# Substitutions in a helical minibinder against a Tenacibaculum YceI-like protein

The target was a lipid/polyisoprenoid-binding YceI-like domain-containing protein from Tenacibaculum.

Target sequence: MKKIIPLMLVFLSAFQIHSQKLTQDVSKTTVVFKIKYFGSYVDALFTKVDIDGNFDQKDLESSFLNATIDVNSFDTNNSYRDKILSEDYFDVKNHPTITLKSTEIEKVAVNLYNLKADLNIKGTTKSVTLPLIVSENGNKISIKSGFTIDRLDYKVGKSSFLLSRKVITNVNFLAVK

The starting binder, 63 residues long: MSVAGFYSASLEFLRQSKAARGKVSEDDKREFFKFSVAELPDKEEELKKLLLAAIEQFKKENQ

The two are predicted to dock like this:
């Protein structure tokens, strides 16, 4: 009898923990954005993004999403431009990561949620509310978000005639539950 | 962008900067040149000469 009790406690603990954790599909997770420069859009992405979280539609209070972006993975398909942006605009030596930490997930409609989170860019933290479009197919979960950031709110570069303040961002996150 | 088109691009930048701000901003010029060199990294001296020529032509247009 004493042997059975310890085994059942370990078994129950393992089932509860593993059923809610998201395992990121790194190859299918993207953070892309557009910014207008001198009348034309420049496309950019971060190639190294780590997203950690749990998502349970029946228990949003225990659900969370946290992201860490390697700023050195910034890619505009021009290594000279990438160096200017990472060094002079992001100040990557002092601010090597962008972080997002969820504070609340609220259901809005079928497959639509509001993510309230603390977004840290270049040492400035601001509370944001981002739309999430969530779809599940079997054990796979897809989370998409489209939103606009004002880069000057985070002191990323200066006011510029050439480079717009508005940064149009699209996130695609694919994971296994 | 090509070297051949850079003089015209520079004049357009100077005109738009003045129209938007009332003057040409030094920070905007520095940003414009820095990103222009990033497009043509082996041509910095040629681009500098063309920007300076565009600035002289722009001054003549705005006398």
């Amino acid at each position: 009898m004493k042997k059975i009790i310890p085994l059942m406690l370990v078994f129950l603990s393992a089932f509860q923990i593993h059923s809610q954790k998201l395992t990121q599909d790194v190859s299918k997770t993207t953070v892309v954005f557009k910014i207008k420069y001198f009348g034309s859009y420049v496309d950019a992405l971060f190639t190294k993004v780590d997203i950690d979280g749990n998502f349970d539609q029946k228990d949003l209070e225990s659900s969370f999403l946290n992201a860490t972006i390697d700023v050195n993975s910034f890619d505009t398909n021009n290594s000279y431009r990438d160096k200017i942006l990472s060094e002079d605009y992001f100040d990557v030596k002092n601010h090597p990561t962008i972080t997002l930490k969820s504070t609340e997930i609220e259901k809005v409609a079928v497959n639509l949620y509001n993510l309230k989170a603390d977004l840290n860019i270049k040492g400035t933290t601001k509370s944001v509310t981002l739309p999430l479009i969530v779809s599940e197919n079997g054990n796979k979960i897809s989370i998409k978000s489209g939103f606009t950031i004002d880069r000057l709110d985070y002191k990323v570069g200066k006011s510029s005639f050439l480079l717009s303040r508005k940064v149009i961002t699209n996130v695609n996150f694919l994971a296994v539950k | 962008m090509s070297v051949a088109g850079f003089y015209s691009a520079s004049l357009e930048f100077l005109r738009q900067s003045k129209a938007a701000r009332g003057k040409v901003s030094e920070d905007d010029k520095r940003e414009f040149f820095k990103f222009s060199v990033a497009e043509l990294p082996d041509k910095e001296e040629e681009l500098k000469k063309l920007l300076l020529a565009a600035i002289e032509q722009f001054k003549k247009e705005n006398q």

The site on the target comprised Tyr37 and Phe38, a largely helical stretch from Asn78 to Tyr89, and a loop from Lys158 to Leu163. The binder faced it with its first two helices.

All structures and outcomes here were computed predictions, and no binding was measured. Each design was made from, and compared with, the best one so far, called the reference.

## 1. Arg21Thr/Phe35Leu

Arg21Thr/Phe35Leu underperformed the starting design in silico. Binder Phe35, on helix 2, had sat among target Tyr37, Arg81, Ile84, Leu85 and Tyr89, whereas Arg21, on helix 1, only grazed the target loop. The variant could not be placed reliably. Leucine may have filled the ring's space poorly, although the two substitutions were not separated.

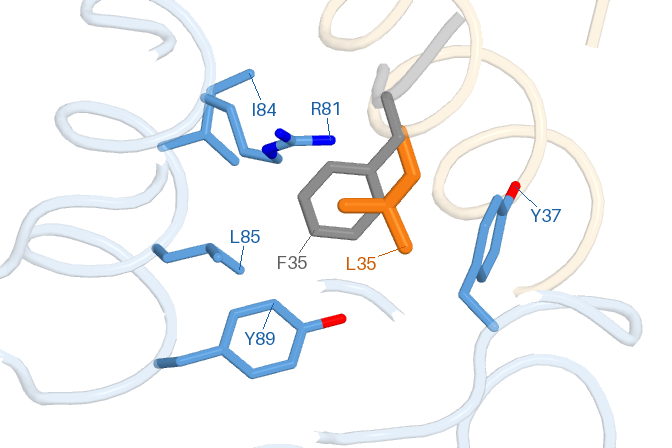
Phe35Leu among target Tyr37, Arg81, Ile84, Leu85 and Tyr89, with the old side chain gray, the new one orange and target residues blue. The close-ups each come from a single predicted structure, whose polar contacts are dashed; a bond that most other predictions lack is treated as absent in the text.

## 2. Glu12Tyr/Ser17Ala

With Glu12Tyr/Ser17Ala, both on helix 1, computed binding went up sharply. Tyr12 lay against target Phe38 as the glutamate had, plausibly offering that ring a better partner. Ala17 packed against target Phe161, which the serine had only brushed. Binder Arg21 also gained a hydrogen bond to the backbone of target Ser160, and binder Asp27 a salt bridge to target Lys158. The pair was carried forward as the new reference.

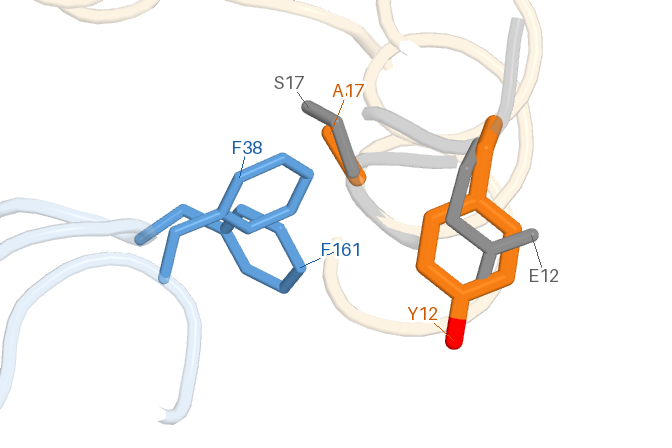
Glu12Tyr and Ser17Ala with target Phe38 and Phe161.

## 3. Arg21Glu/Glu39Phe

Arg21Glu/Glu39Phe was far inferior by the score. It reversed the charge of the residue contacting target Ser160 and Phe161, and removed the helix 2 carboxylate that paired with target Arg81. Either could have been costly, but no dependable complex emerged to distinguish them.

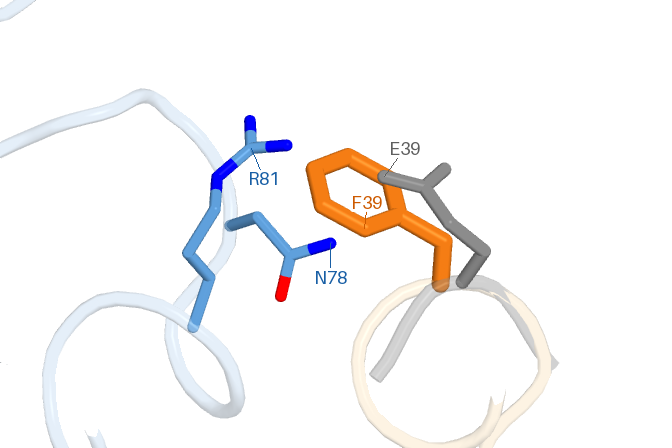
Glu39Phe laid onto the reference pose, with target Asn78 and Arg81.

## 4. Ala17Lys/Phe35Ile

Ala17Lys/Phe35Ile was expected to reduce affinity greatly. The binder's placement became uncertain, so the reasons were a matter of inference. Lysine may have been too long for the spot where alanine met target Phe161, and β-branched isoleucine could hardly reproduce the flat ring that had lain by target Tyr37 and Tyr89.

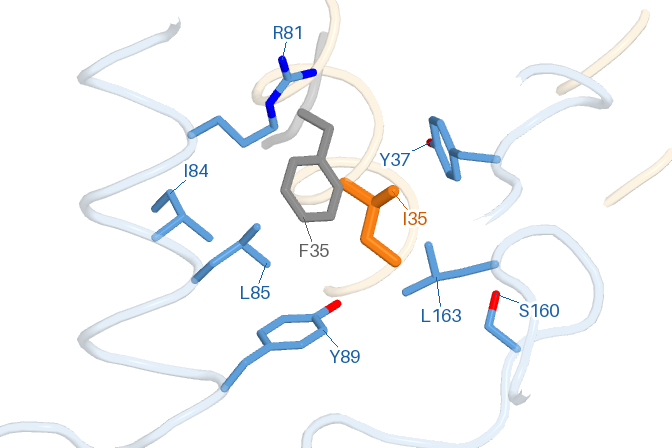
Phe35Ile with target residues including Tyr37, Ile84, Leu85 and Tyr89.

## 5. Asp28Val/Phe35Val

Computed binding fell steeply with Asp28Val/Phe35Val, and no convincing pose remained. Binder Asp28, on helix 2, had hydrogen-bonded to the backbone of target Phe161, which a valine side chain cannot do. The other valine probably left much of the Phe35 pocket empty.

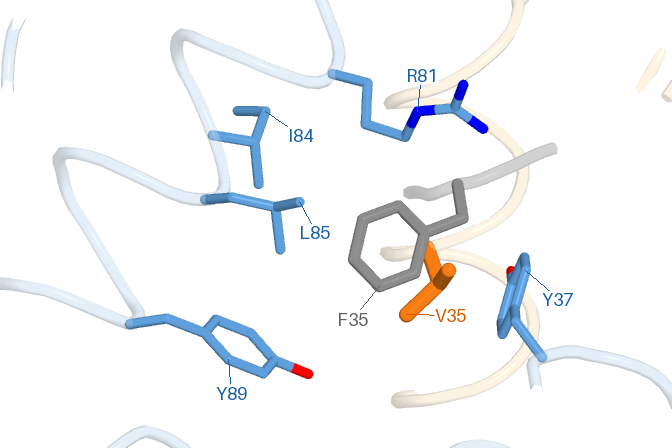
Phe35Val with target Tyr37, Arg81, Ile84, Leu85 and Tyr89.

## 6. Arg21Val/Asp27Trp/Phe32Ile

Arg21Val/Asp27Trp/Phe32Ile underperformed badly in silico. In the reference, binder Arg21 and Asp27 had made polar links to target Ser160 and Lys158, while Phe32, on helix 2, covered target Phe38 and Leu162. The replacements had no trustworthy pose, but they likely weakened both the polar and the hydrophobic hold on the loop.

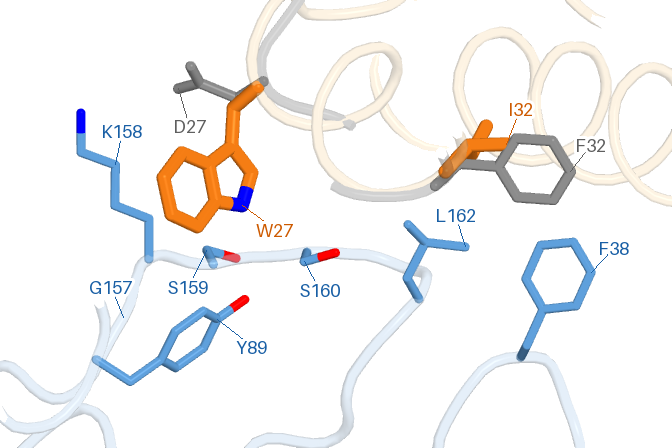
Phe32Ile and Asp27Trp with target residues including Phe38, Lys158 and Leu162.

## 7. Gln16Glu/Arg21Gly/Glu39Ile

By the score, Gln16Glu/Arg21Gly/Glu39Ile was markedly inferior. Binder Gln16 and Arg21 had both flanked target Phe161; one now carried a negative charge and the other had no side chain. Isoleucine also could not keep the salt bridge to target Arg81. With the docking unresolved, the loss could not be apportioned.

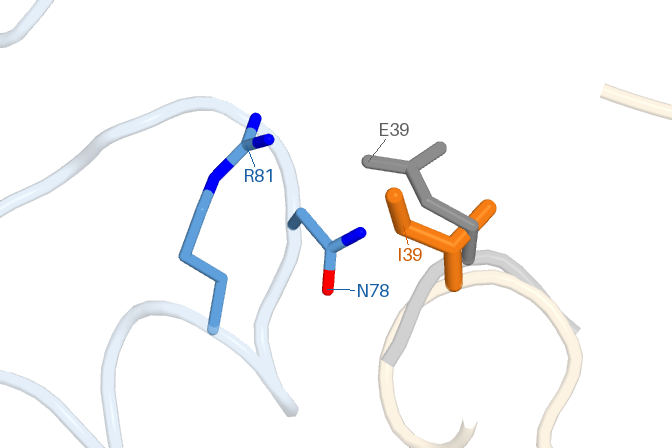
Glu39Ile superposed on the reference pose, beside target Asn78 and Arg81.

## 8. Phe13Trp/Ala38Val

A large drop in affinity was predicted for Phe13Trp/Ala38Val. Binder Phe13, on helix 1, had nestled against target Phe38, Phe161 and Leu162. Binder Ala38, on helix 2, had touched target Tyr80 and Arg81, with its backbone hydrogen-bonded to target Asn78. Extra bulk at such close approaches may explain why the variant found no settled position.

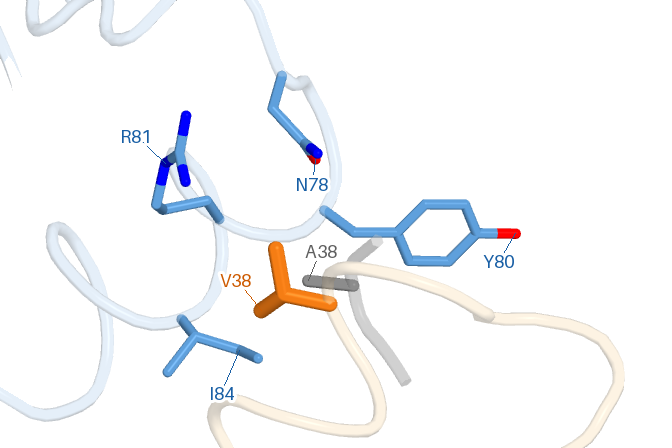
Ala38Val with target Asn78, Tyr80, Arg81 and Ile84.

## 9. Arg21Pro/Leu51Phe

Arg21Pro/Leu51Phe sent computed binding far down. Pro21 kept neither of arginine's contacts with target Ser160 and Phe161, and that ring lost binder Ala17 as a partner while gaining Val24. Proline lacks a backbone amide hydrogen and may have distorted helix 1. Binder position 51, on helix 3, made no lasting target contact with either side chain.

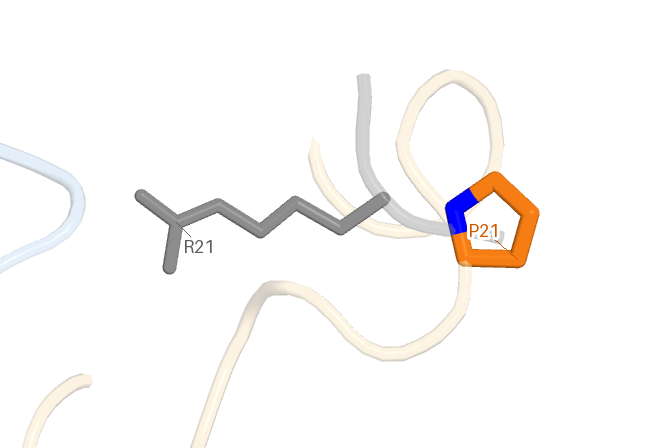
Arg21Pro, with the old binder laid onto the new pose and no target residue near enough to draw.

## 10. Asp27Gln/Phe35Asn

Asp27Gln/Phe35Asn was much inferior by the score and gave no credible complex. Glutamine lacked the charge that had paired with target Lys158, and a small polar amide seemed a poor substitute for a ring resting on target Ile84 and Leu85.

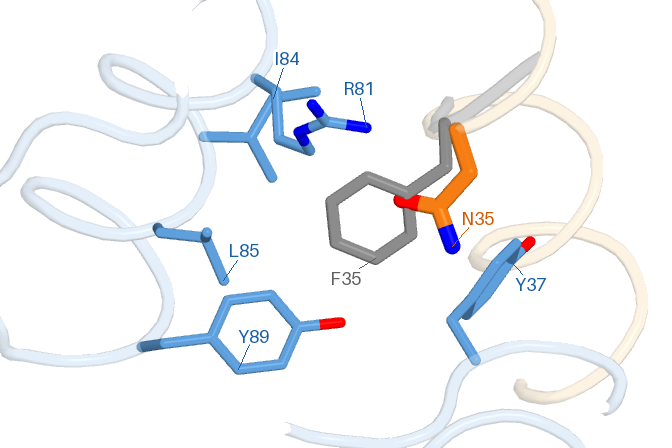
Phe35Asn laid onto the reference pose, among target Tyr37, Arg81, Ile84, Leu85 and Tyr89.

## 11. Ala20Lys/Arg21Asn/Lys34Asn

Ala20Lys/Arg21Asn/Lys34Asn was expected to reduce affinity. Lys20 retained alanine's packing against target Phe161, but Asn21 scarcely reached that ring and lost the hydrogen bond to target Ser160. On helix 2, Asn34 gave up the salt bridge to target Asp88 and only skimmed Ile84. The contacts pointed to the shorter asparagines as the likelier cause.

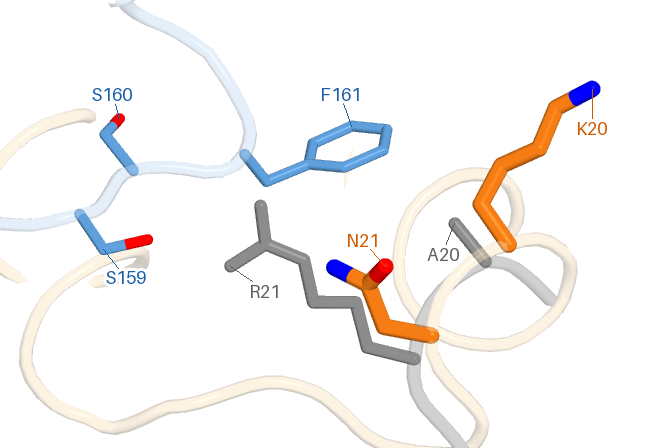
Arg21Asn and Ala20Lys with target Ser159, Ser160 and Phe161.

## 12. Gln16Asp/Ala17Trp/Arg21Thr

In silico, Gln16Asp/Ala17Trp/Arg21Thr underperformed by a wide margin. All three original residues had helped cradle target Phe161. The new arrangement could not be modelled with confidence, but tryptophan may have crowded the ring while aspartate and threonine fell short of it.

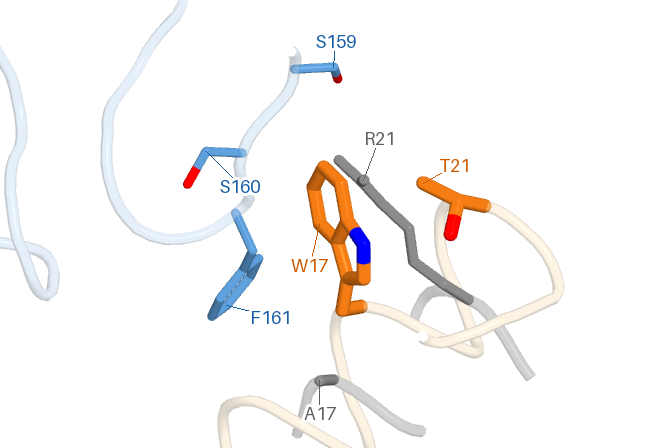
Ala17Trp and Arg21Thr with target Ser159, Ser160 and Phe161.

## 13. Ala9Arg/Ala20Lys

Ala9Arg/Ala20Lys was superior by the score and became the reference. Arg9, on helix 1, lay against target Phe38, which alanine had hardly reached, and Lys20 stayed on target Phe161. The long aliphatic stems of both may have covered these rings more fully. Binder Arg21 lost its hydrogen bond to target Ser160, suggesting that the bond was dispensable.

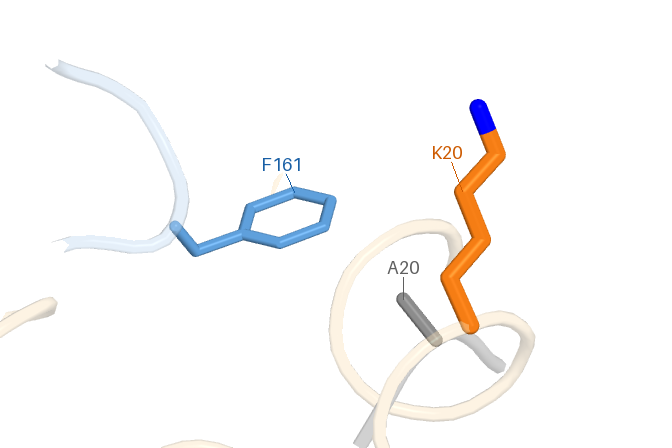
Ala20Lys beside target Phe161.

## 14. Phe13Tyr/Arg21Met/Glu31Tyr

Computed binding was essentially unchanged by Phe13Tyr/Arg21Met/Glu31Tyr, so the reference stood. Tyr13 kept the phenylalanine's partners, and Met21 still leaned on target Phe161. On helix 2, Tyr31 exchanged hydrogen bonds to target Tyr89 and Ser160 for one to Asp88, plus packing against Ile84, Asp88 and Tyr89. Binder Asp28 shifted its packing from target Phe161 to Ser160, gaining a hydrogen bond there, while binder Asp27 lost its salt bridge. Gains and losses may have cancelled.

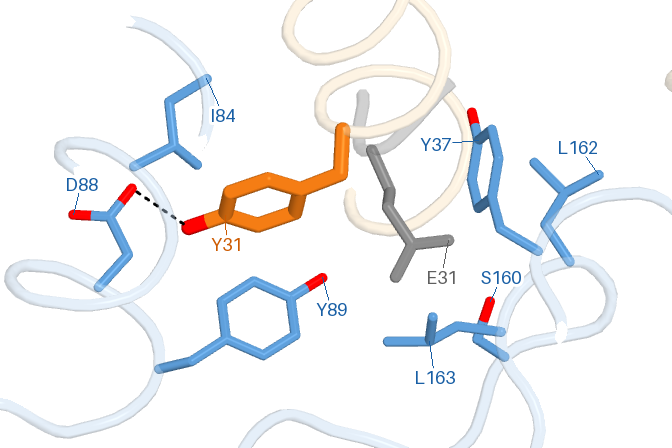
Glu31Tyr with target residues including Ile84, Asp88, Tyr89 and Ser160.

## 15. Phe32Gly/Ala38Gln

Phe32Gly/Ala38Gln was expected to reduce affinity severely, and its binding mode was ill defined. Glycine removed the ring that had met target Phe38 and Leu162, and could also have loosened helix 2. Glutamine was probably too large for the close approach to target Tyr80 and Arg81.

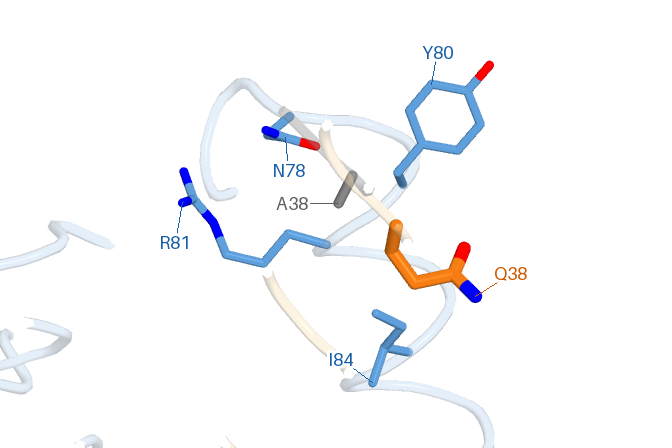
Ala38Gln with target Asn78, Tyr80, Arg81 and Ile84.

## 16. Phe13Leu/Phe35Leu/Ala38Val

For Phe13Leu/Phe35Leu/Ala38Val, computed binding went down heavily, with no reliable pose. The leucines preserved hydrophobicity where the rings had faced target Phe161 and Tyr89, but offered less surface, and valine again added bulk near target Tyr80. This suggested that shape mattered as well as greasiness.

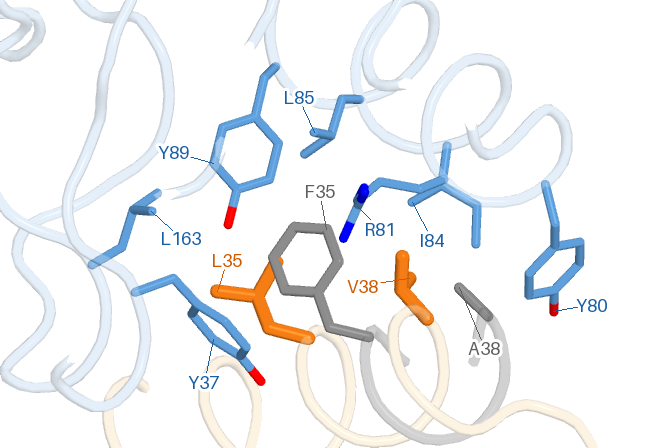
Phe35Leu and Ala38Val with target residues including Tyr37, Tyr80, Arg81 and Tyr89.

## 17. Ser8Gln/Arg30Lys/Leu51Phe

Ser8Gln/Arg30Lys/Leu51Phe outperformed the reference in silico and was kept. These positions, one on each helix, made no persistent target contact before or after, so the interface did not explain the gain. The presence of Leu51Phe here did make proline the likelier culprit in design 9.

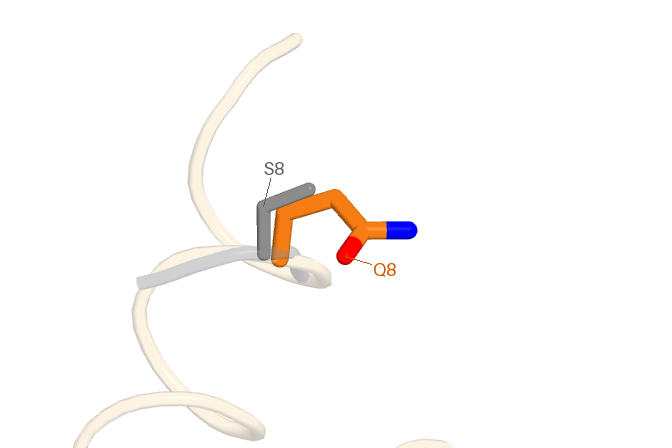
Ser8Gln, with no target residue close enough to draw.

## The final design and what the target wants

Design 17 was the best overall, far superior to the start by the score and with a confidently predicted interface. It carried Ser8Gln/Ala9Arg/Glu12Tyr/Ser17Ala/Ala20Lys/Arg30Lys/Leu51Phe.

Final sequence: MSVAGFYQRSLYFLRQAKAKRGKVSEDDKKEFFKFSVAELPDKEEELKKLFLAAIEQFKKENQ

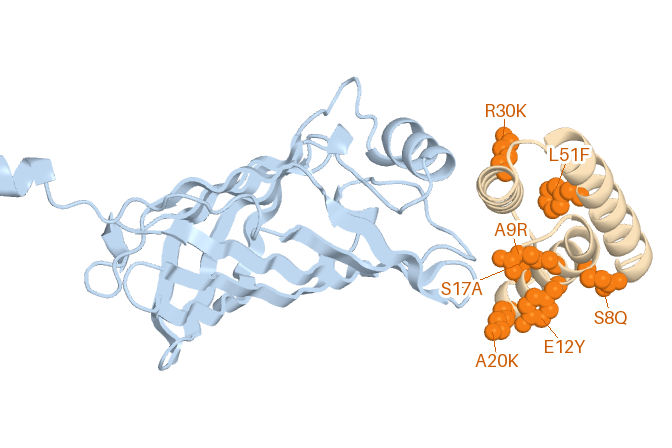
The final complex, with the target pale blue, the binder pale orange and side chains that differ from the start as orange spheres.

Because substitutions always came in groups, preferences at single positions remained inferences. On helix 1, the predictions favored covering target Phe38 and Phe161, using aromatic residues at binder positions 12 and 13, a small alanine at 17, the original Gln16, and long side chains at 9, 20 and 21.

On helix 2, they favored Phe32 against target Phe38 and Leu162, Phe35 in the pocket lined by target Tyr37, Ile84, Leu85 and Tyr89, and a compact Ala38. Around this core, binder Asp27, Lys34 and Glu39 complemented target Lys158, Asp88 and Arg81, while binder Asp28 and Glu31 supplied hydrogen bonds, with tyrosine apparently tolerated at 31.

The predictions disfavored designs that removed the rings at binder positions 13, 32 or 35, added bulk at 17 or 38, replaced Glu39 with a hydrophobic residue, or put a short, acidic or helix-breaking residue at 21.